# Reading a nanobody interface on a Gfo/Idh/MocA protein

The target is a Gfo/Idh/MocA family protein from Weissella cibaria, possibly just one domain of it. The binder is a 120-residue nanobody.

Target sequence: MSLNWGIIGTGTIANEMAASLLAHQQPAMAVTARDQAKLTAFAEQYQIPKTYETVADLFADETIDAVYIATPHNTHFDFIKQALAHHKHVLAEKAITVSNEEYTIVRKLAQDAGLVLLEAMTPVHMPLFKRLRELINQGSLGQIKVINTTFGSHKPYDPKNRFLNLI

Starting nanobody: QVQLQESGGGLVQPGGSLRLSCAASGSISSIKSMGWYRQAPGKQREQVATIFSRGRTRYADSVKGRFTISRDNAKNTVYLQMNSLKPEDTAVYYCNALILDENNDVYVSWGQGTQVTVSS

A model of the two together, with the target as the first chain:
């Protein structure tokens, strides 16, 4: 199953995400960011067919299945809620929210909406895209998972407090 | 601000059919999607089907081809037509609505559920 991605942000991490998608011949469908001049160049570089002036316009595009949020942390809560309200699966950069209260809200929203919400620890690796696709194909309900994909890590990741029911 | 009332559950033999209804009232213009979920005893609640405000639908793989979600906008009611029912479909079925209000607050409203039992 192929997903149409929307990218929110054009910084360093967003460049890595867009490059990875293009390298796997699945370029993002849309991108938006505040800096319109950077936005046009970003879209051309990564063969992204659509640019949007606002995040709201990107969320309204029904052809987009999932969004990657790579903006400052204080924007995540609002952008995650809006994405979920427009039926988008969400992959958000760490930290997914700035508070535990916000985390609880978006986790429950994703679960109740039947959508996948993932927090990216290392978003440049294809395992994150594969893991999101797997969760969607399994019909997993709005579960937040923390995925550690750092190569060469000597410490095991302990996600006890971040694991959610997978099914 | 949005209230949901399910109906149409019951006892049915394997291979049979039921149609569930979910009537919405209140601030219905704020609804972005409506859907059906189910929970069998001892299991997690799972998505069954969703219908979005513009009519797009989404189904769990376990019910594709057997269940159909639809909407009657004049009655503000969403239906789940369940055909070729199996014992594995036995559960409490819940309707929900995903709401985005005028203040950009996002929340979900749930119905109280209706029992579906598939048994010979």
């Amino acid at each position: 199953m192929s997903l149409n991605w929307g990218i929110i942000g054009t910084g360093t991490i967003a460049n890595e995400m867009a490059a990875s998608l293009l390298a796997h011949q699945q370029p993002a469908m849309a991108v938006t960011a505040r800096d319109q001049a950077k936005l046009t160049a970003f879209a051309e570089q990564y063969q992204i067919p659509k640019t949007y002036e606002t995040v709201a316009d990107l969320f309204a595009d029904e052809t987009i299945d999932a969004v990657y949020i790579a903006t400052p942390h204080n924007t995540h809560f609002d952008f995650i809620k809006q994405a979920l309200a427009h039926h988008k699966h969400v992959l958000a950069e760490k930290a997914i929210t700035v508070s535990n209260e916000e985390y609880t809200i978006v986790r429950k929203l994703a679960q109740d909406a039947g959508l996948v919400l993932l927090e990216a620890m290392t978003p440049v690796h294809m395992p994150l895209f594969k893991r999101l696709r797997e969760l969607i194909n399994q019909g997993s309900l709005g579960q937040i998972k923390v995925i550690n994909t750092t190569f060469g890590s000597h410490k095991p990741y302990d996600p006890k407090n971040r694991f959610l029911n997978l099914i | 601000q949005v209230q949901l009332q399910e109906s149409g559950g019951g006892l049915v033999q394997p291979g049979g059919s039921l149609r569930l209804s979910c009537a919405a009232s209140g601030s219905i213009s704020s609804i972005k999607s409506m859907g059906w979920y189910r929970q069998a005893p001892g299991k997690q609640r799972e998505q069954v089907a969703t219908i979005f405000s513009r009519g797009r639908t989404r189904y769990a793989d376990s019910v594709k081809g057997r269940f159909t979600i639809s909407r009657d906008n004049a009655k503000n009611t969403v239906y789940l037509q369940m055909n070729s029912l199996k014992p594995e479909d036995t559960a409490v079925y819940y309707c929900n609505a995903l709401i985005l209000d005028e203040n950009n607050d996002v929340y979900v409203s749930w119905g109280q559920g209706t029992q579906v039992t598939v048994s010979s």

The site combines a helical surface, including target K81, A85, L109 and D112, with loops carrying target E62 and H87. Numbering runs sequentially along each chain and follows no antibody scheme.

All structures and binding effects here are computed, not measured. Each candidate adds substitutions to the baseline, meaning the best design so far. Substitutions always refer to the binder.

## 1. R54E/V106L

Binder R54 in CDR2 forms a salt bridge with target E62, while V106 in CDR3 rests on target K81, A85 and L109. Suppose someone claims that R54E/V106L binds better than the starting design. Do you agree?

The prediction disagrees: it binds worse, and the baseline stays. No reliable pose emerges, so the new contacts are unknown. Glutamate may be repelled by target E62, or leucine may crowd the helical surface.

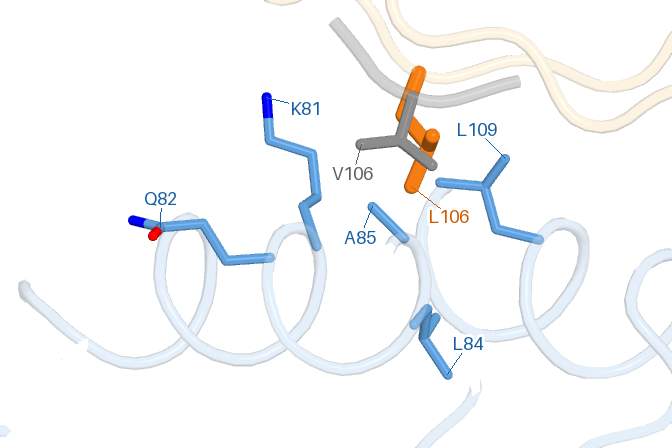
V106L is shown near target K81, Q82, L84, A85 and L109, with the old side chain gray, the new one orange and target residues blue. In every panel, a dashed line is a polar contact in that particular model; the text goes by what most predictions agree on, which may be fewer bonds.

## 2. K32Y/R58T

Binder K32 in CDR1 hydrogen-bonds to target H87 through its backbone, and R58 in CDR2 only grazes target H89, G114 and L115. Would K32Y/R58T bind more weakly than the baseline, or more strongly?

Much more weakly, by prediction, so it is set aside. The model cannot place this candidate with confidence. Both substitutions remove a positive charge, which could matter near the site's acidic residues, but the old contacts offer little explanation.

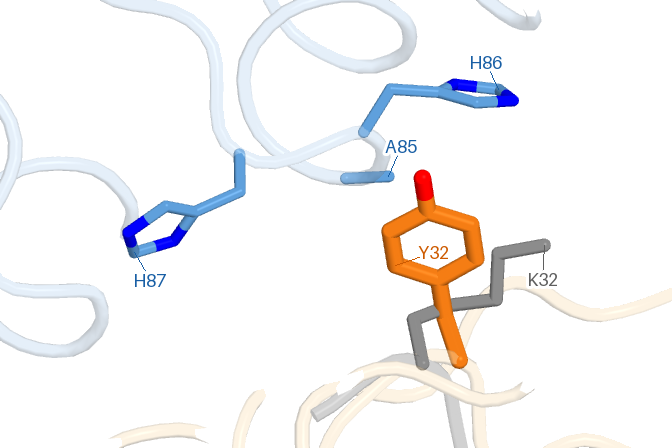
K32Y is shown beside target A85, H86 and H87.

## 3. V108T

Binder V108 in CDR3 lies against target D112. In your opinion, does V108T push affinity up or down?

Predicted affinity goes far down, and the baseline is unchanged. No dependable pose is found. Threonine is shaped much like valine but replaces a methyl with a hydroxyl, so the loss suggests that this position needs a nonpolar surface, even beside an aspartate.

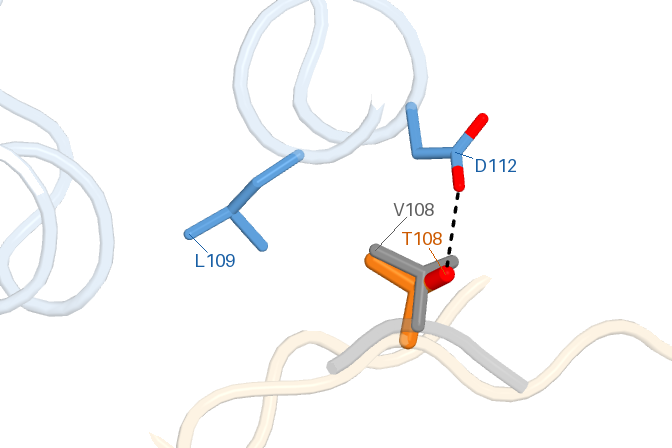
V108T is shown with target L109 and D112.

## 4. L98F/V106Y

In CDR3, binder L98 touches target A85, and V106 sits against target K81, A85 and L109. Is L98F/V106Y favourable or unfavourable for binding?

It is computed to be strongly unfavourable and is dropped. The binding pose is uncertain. Two aromatic rings may be too much bulk where smaller side chains already meet the helix, though either could be responsible alone.

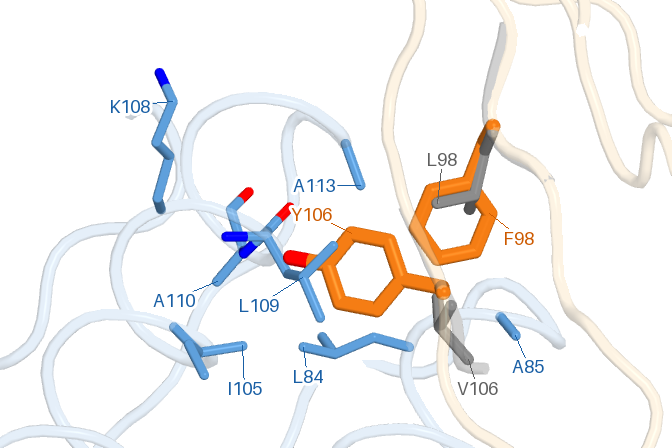
The L98F/V106Y variant is laid onto the baseline's pose near target L84, A85, I105, K108, L109, A110 and A113.

## 5. F52L/V106P

Binder F52 in CDR2 leans on target H87, and V106 covers the patch formed by target K81, A85 and L109. Is it correct to say that F52L/V106P outperforms the baseline?

Yes, it is predicted to bind better, and both substitutions are carried forward. L52 and P106 keep their predecessors' partners. Binder D105 gains a salt bridge with target K81, while binder L100 eases away from target A85. Leucine may fit more comfortably against the histidine, and proline may steady CDR3, but this comparison cannot divide the credit.

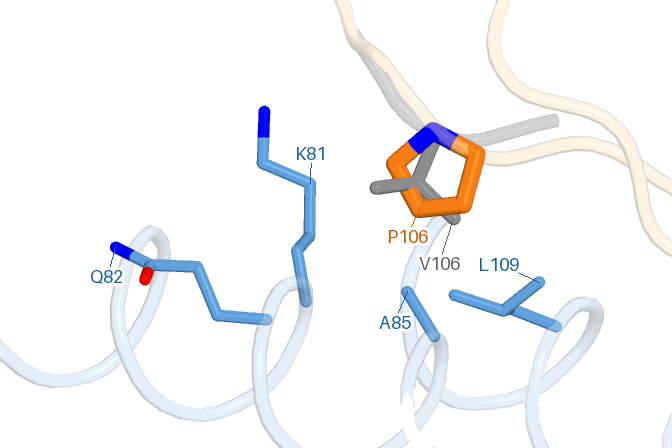
V106P is shown against target K81, Q82, A85 and L109.

## 6. R54G/L100Y

In the new baseline, binder R54 rests against target E62, and L100 in CDR3 only brushes target A85. One could claim that R54G/L100Y is the better binder. Agree or disagree?

The prediction agrees, and this becomes the baseline. G54 hydrogen-bonds to target E62 through its backbone, and Y100 lies against target A85 and H86. Binder S53 also gains a hydrogen bond to E62, and binder R56 gains one to the backbone of target T63. Glycine plausibly lets CDR2 settle closer while tyrosine extends CDR3's reach, and either or both may account for the gain.

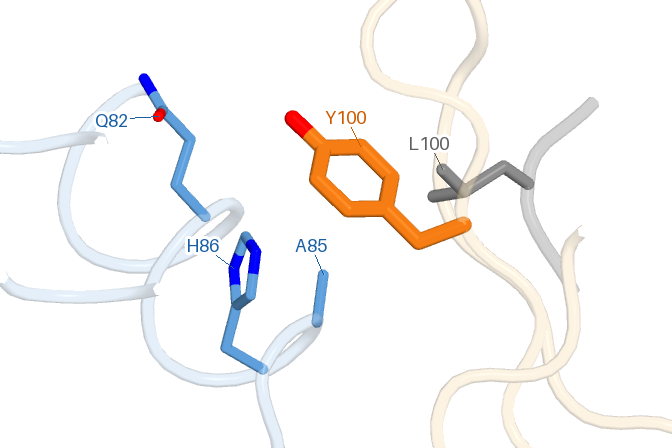
L100Y is shown beside target Q82, A85 and H86.

## 7. L52F/P106N

Binder L52 now touches target E62 and H87, while P106 sits on target K81, A85 and L109. Would L52F/P106N weaken binding or strengthen it?

The model expects far weaker binding, so the baseline holds. There is no trustworthy pose to inspect. Asparagine puts a polar amide on a largely nonpolar patch and gives up proline's rigidity, while phenylalanine adds bulk to CDR2. Either could be costly.

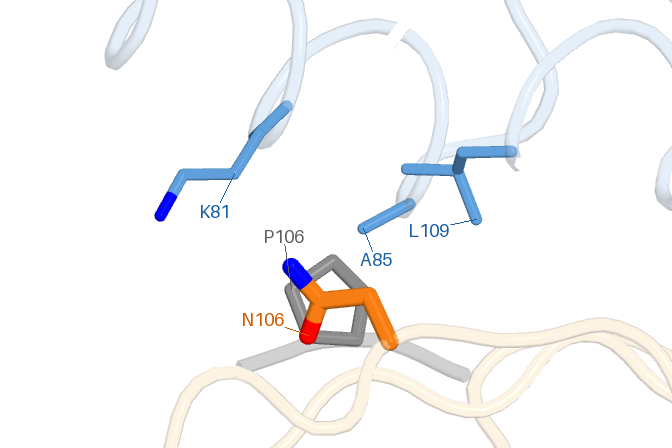
P106N is shown with target K81, A85 and L109.

## 8. K32R

Binder K32 now makes only glancing contact with target A85 and H86. Which way do you think K32R moves affinity?

Sharply down, in the prediction, and lysine is retained. R32 skims the same two residues and keeps the positive charge. The contacts do not explain so large a loss.

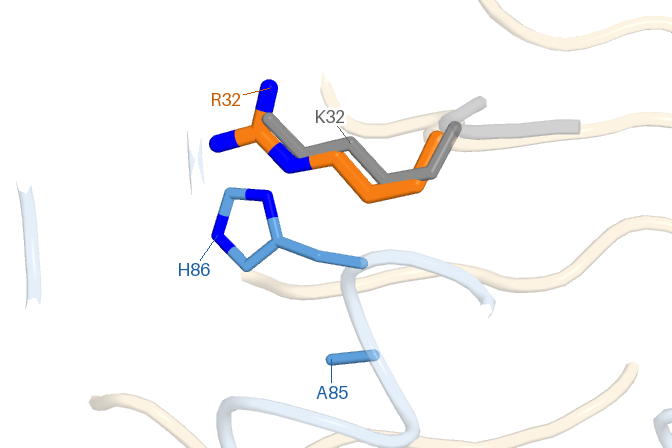
K32R is shown near target A85 and H86.

## 9. S33A

Binder S33 in CDR1 rests against target H87, though without the hydrogen bond it made in the starting design. Would you call S33A favourable or unfavourable?

It is predicted to be favourable, and A33 joins the baseline. Alanine keeps the contact with H87. A likely reason for the gain is that a hydroxyl with no partner on the target is costly to bury, whereas a methyl group packs without that penalty.

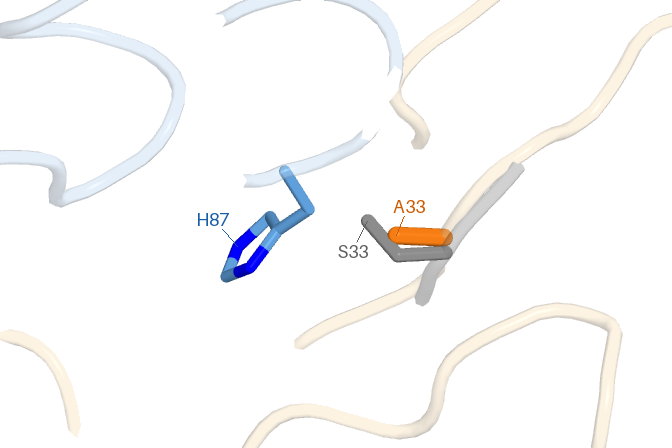
S33A is shown next to target H87.

## 10. R58S/L98I

Binder R58 now forms a salt bridge with target D65, lies against target H87 and hydrogen-bonds to both its side chain and backbone. Binder L98 touches target A85 and H87. Is it correct that R58S/L98I outperforms the baseline?

No, it underperforms badly in the prediction and is discarded. S58 has no lasting target contact, and I98 keeps A85 but trades H87 for target A113. Binder Y37, S53 and R56 also lose contacts with target G114, E62 and T63, respectively. Serine is probably too short to span two loops as arginine does, although the isoleucine may share the blame.

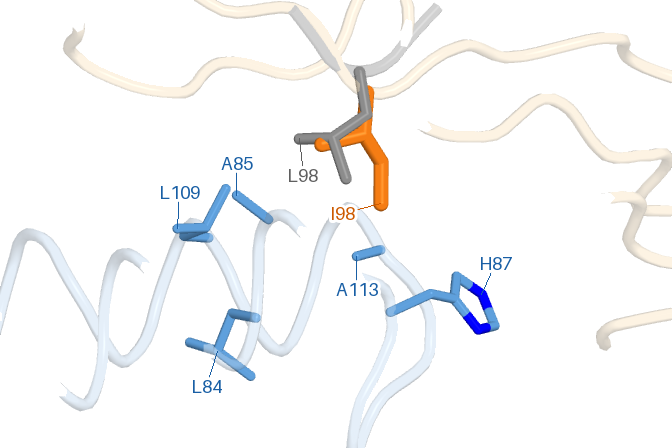
L98I is shown among target L84, A85, H87, L109 and A113.

## 11. Y100L/N103S

In CDR3, binder Y100 covers target A85 and H86, while N103 has no stable contact with the target. Do you agree with the claim that Y100L/N103S binds better than the baseline?

The calculation disagrees: it binds worse, so neither substitution is kept. L100 hardly reaches A85, and S103 remains unengaged. The lost ring contact is the visible explanation, though serine could also affect the loop's shape.

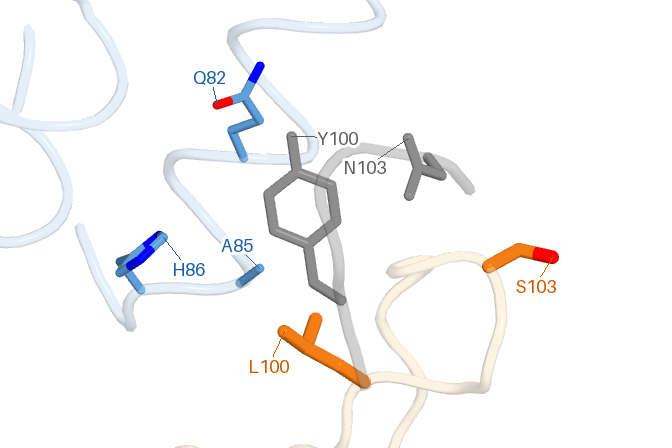
Y100L and N103S are shown with target Q82, A85 and H86.

## 12. L52F/V108A

Binder L52 sits against target E62 and H87, and V108 against target D112 and A113. Would L52F/V108A bind more weakly or more strongly?

Far more weakly, the model suggests, and the baseline stands. The candidate has no well-defined pose. Alanine may leave a gap against the helix, but with phenylalanine arriving alongside it, its own effect is unknown.

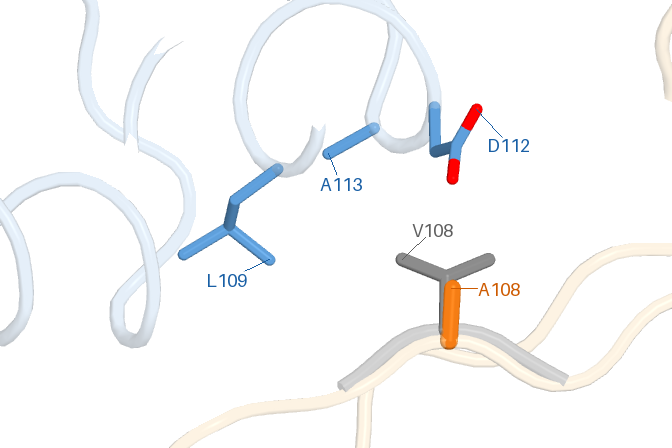
V108A is shown near target L109, D112 and A113, with the variant laid onto the baseline's pose.

## 13. L52F

Here only binder L52, the neighbour of target E62 and H87, is replaced. What is your view: does L52F alone raise or lower affinity?

It lowers predicted affinity greatly, so leucine stays. Again no confident placement is found. The rigid ring probably fits poorly between these target residues, although the starting design does accommodate it. This substitution could by itself explain candidates 7 and 12, which therefore say little about P106N or V108A.

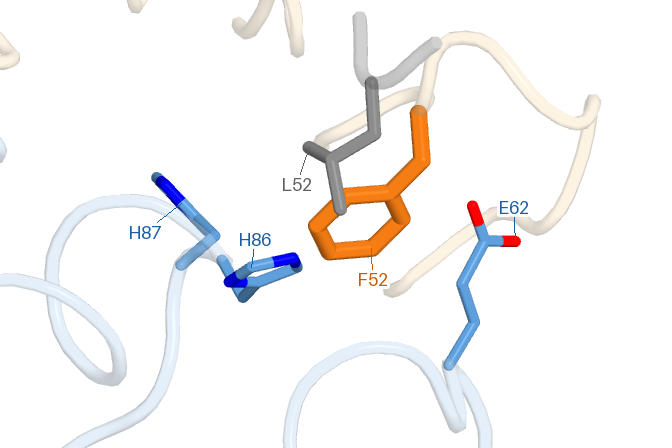
L52F is shown with target E62, H86 and H87.

## 14. Y107F

Binder Y107 in CDR3 just grazes target L109. Is Y107F, which removes its hydroxyl, favourable or unfavourable?

It is modelled as highly unfavourable and is not adopted. F107 makes no persistent target contact. Elsewhere, binder R56 loses its hydrogen bond to target T63, and binder R58 and Y100 stop packing against target H87 and H86, respectively. The hydroxyl may help hold the binder's shape, but its direct contacts do not account for the drop.

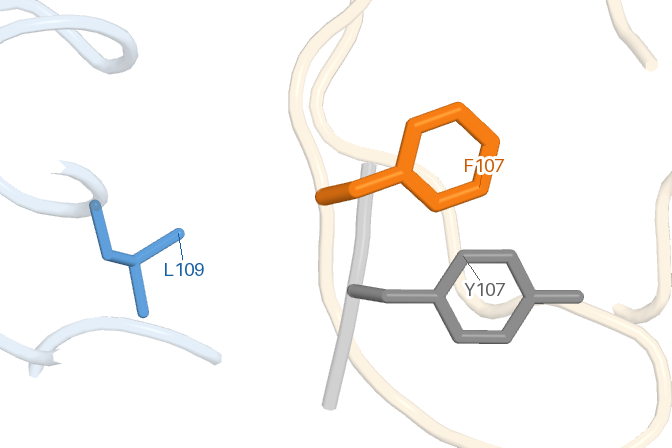
Y107F is shown near target L109.

## 15. R56Y/D105F

Binder R56 in CDR2 hydrogen-bonds to the backbone of target E62 and T63, touches T63 and forms a salt bridge with target D65. Binder D105 in CDR3 pairs with target K81. Is it correct to say that R56Y/D105F outperforms the baseline?

No, its predicted binding is far poorer, and both charged residues stay. Y56 lies on E62 and T63 with a backbone hydrogen bond to E62, while F105 finds no steady partner. Binder R58 gains a hydrogen bond to target I64's backbone but stops packing on target H87 and nears the like-charged target K88. Losing both salt bridges probably outweighs the new contacts.

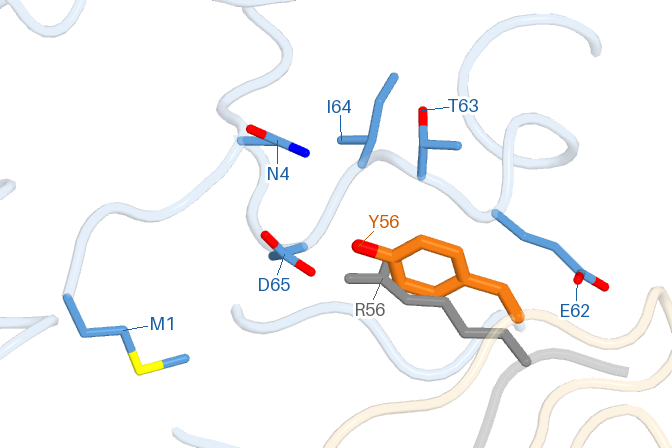
R56Y is shown with target M1, N4, E62, T63, I64 and D65.

## 16. R56I/L98Y

Binder R56 engages target E62, T63 and D65, while L98 rests on target A85 and H87. Suppose R56I/L98Y is claimed to be a better binder than the baseline. Agree or disagree?

The prediction disagrees: it binds much worse and is set aside. I56 merely touches E62. Y98 leaves A85 but packs against H87 and target A113, hydrogen-bonding to both. Binder R58 gains a hydrogen bond to E62's backbone and stops packing on H87, while binder N96 loses its bond to target D112's backbone. Tyrosine's new bonds apparently cannot offset the loss of arginine's polar network, or its bulk may itself disturb the fit.

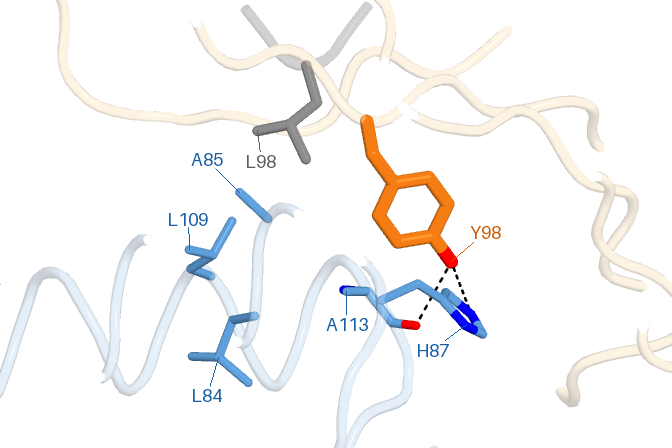
L98Y is shown among target L84, A85, H87, L109 and A113.

## What this target wants from a binder

The best design is candidate 9, carrying S33A/F52L/R54G/L100Y/V106P. It is predicted to bind far better than the starting nanobody, with a confidently modelled interface.

Final nanobody: QVQLQESGGGLVQPGGSLRLSCAASGSISSIKAMGWYRQAPGKQREQVATILSGGRTRYADSVKGRFTISRDNAKNTVYLQMNSLKPEDTAVYYCNALIYDENNDPYVSWGQGTQVTVSS

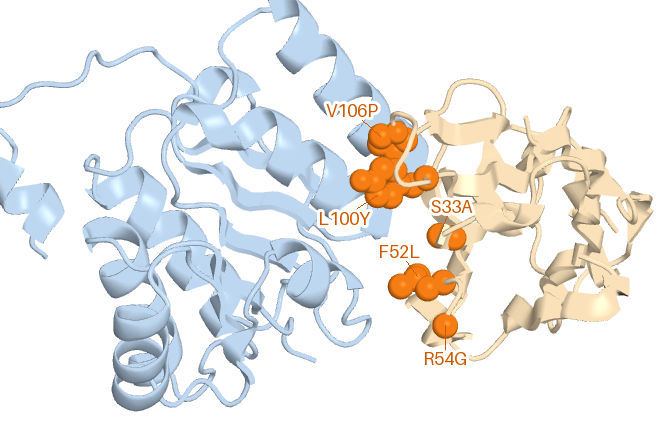
The whole final complex is shown with the target pale blue, the binder pale orange and side chains that differ from the start as orange spheres.

Along the target's acidic loop, the predictions favour a close-fitting CDR2 with hydrogen-bond donors and positive charge. Binder S53 and G54 bond to target E62, while binder R56 and R58 pair with target D65. Around target H87, they favour alanine at binder position 33 and leucine at 52, each supported by a single substitution, with binder T50, R58 and L98 completing the contact.

On the helices, the predictions favour modest nonpolar side chains: binder L98 and P106 at target A85, and binder V108 at target D112 and A113. The preferred design also has a ring, Y100, reaching target H86 and an acid, D105, facing target K81. Support for these choices, apart from V108, comes from paired substitutions. Binder Y37, N96 and W110 hold the edge around target D112 to G114 and remain untested.

The clearest things to avoid, according to the predictions, are phenylalanine at binder position 52, threonine at 108 and the seemingly mild K32R and Y107F. Pairs that remove R56 or R58, place an acid at 54, or add bulk at 98 or 106 also fare poorly in the models, though the individual causes are less certain.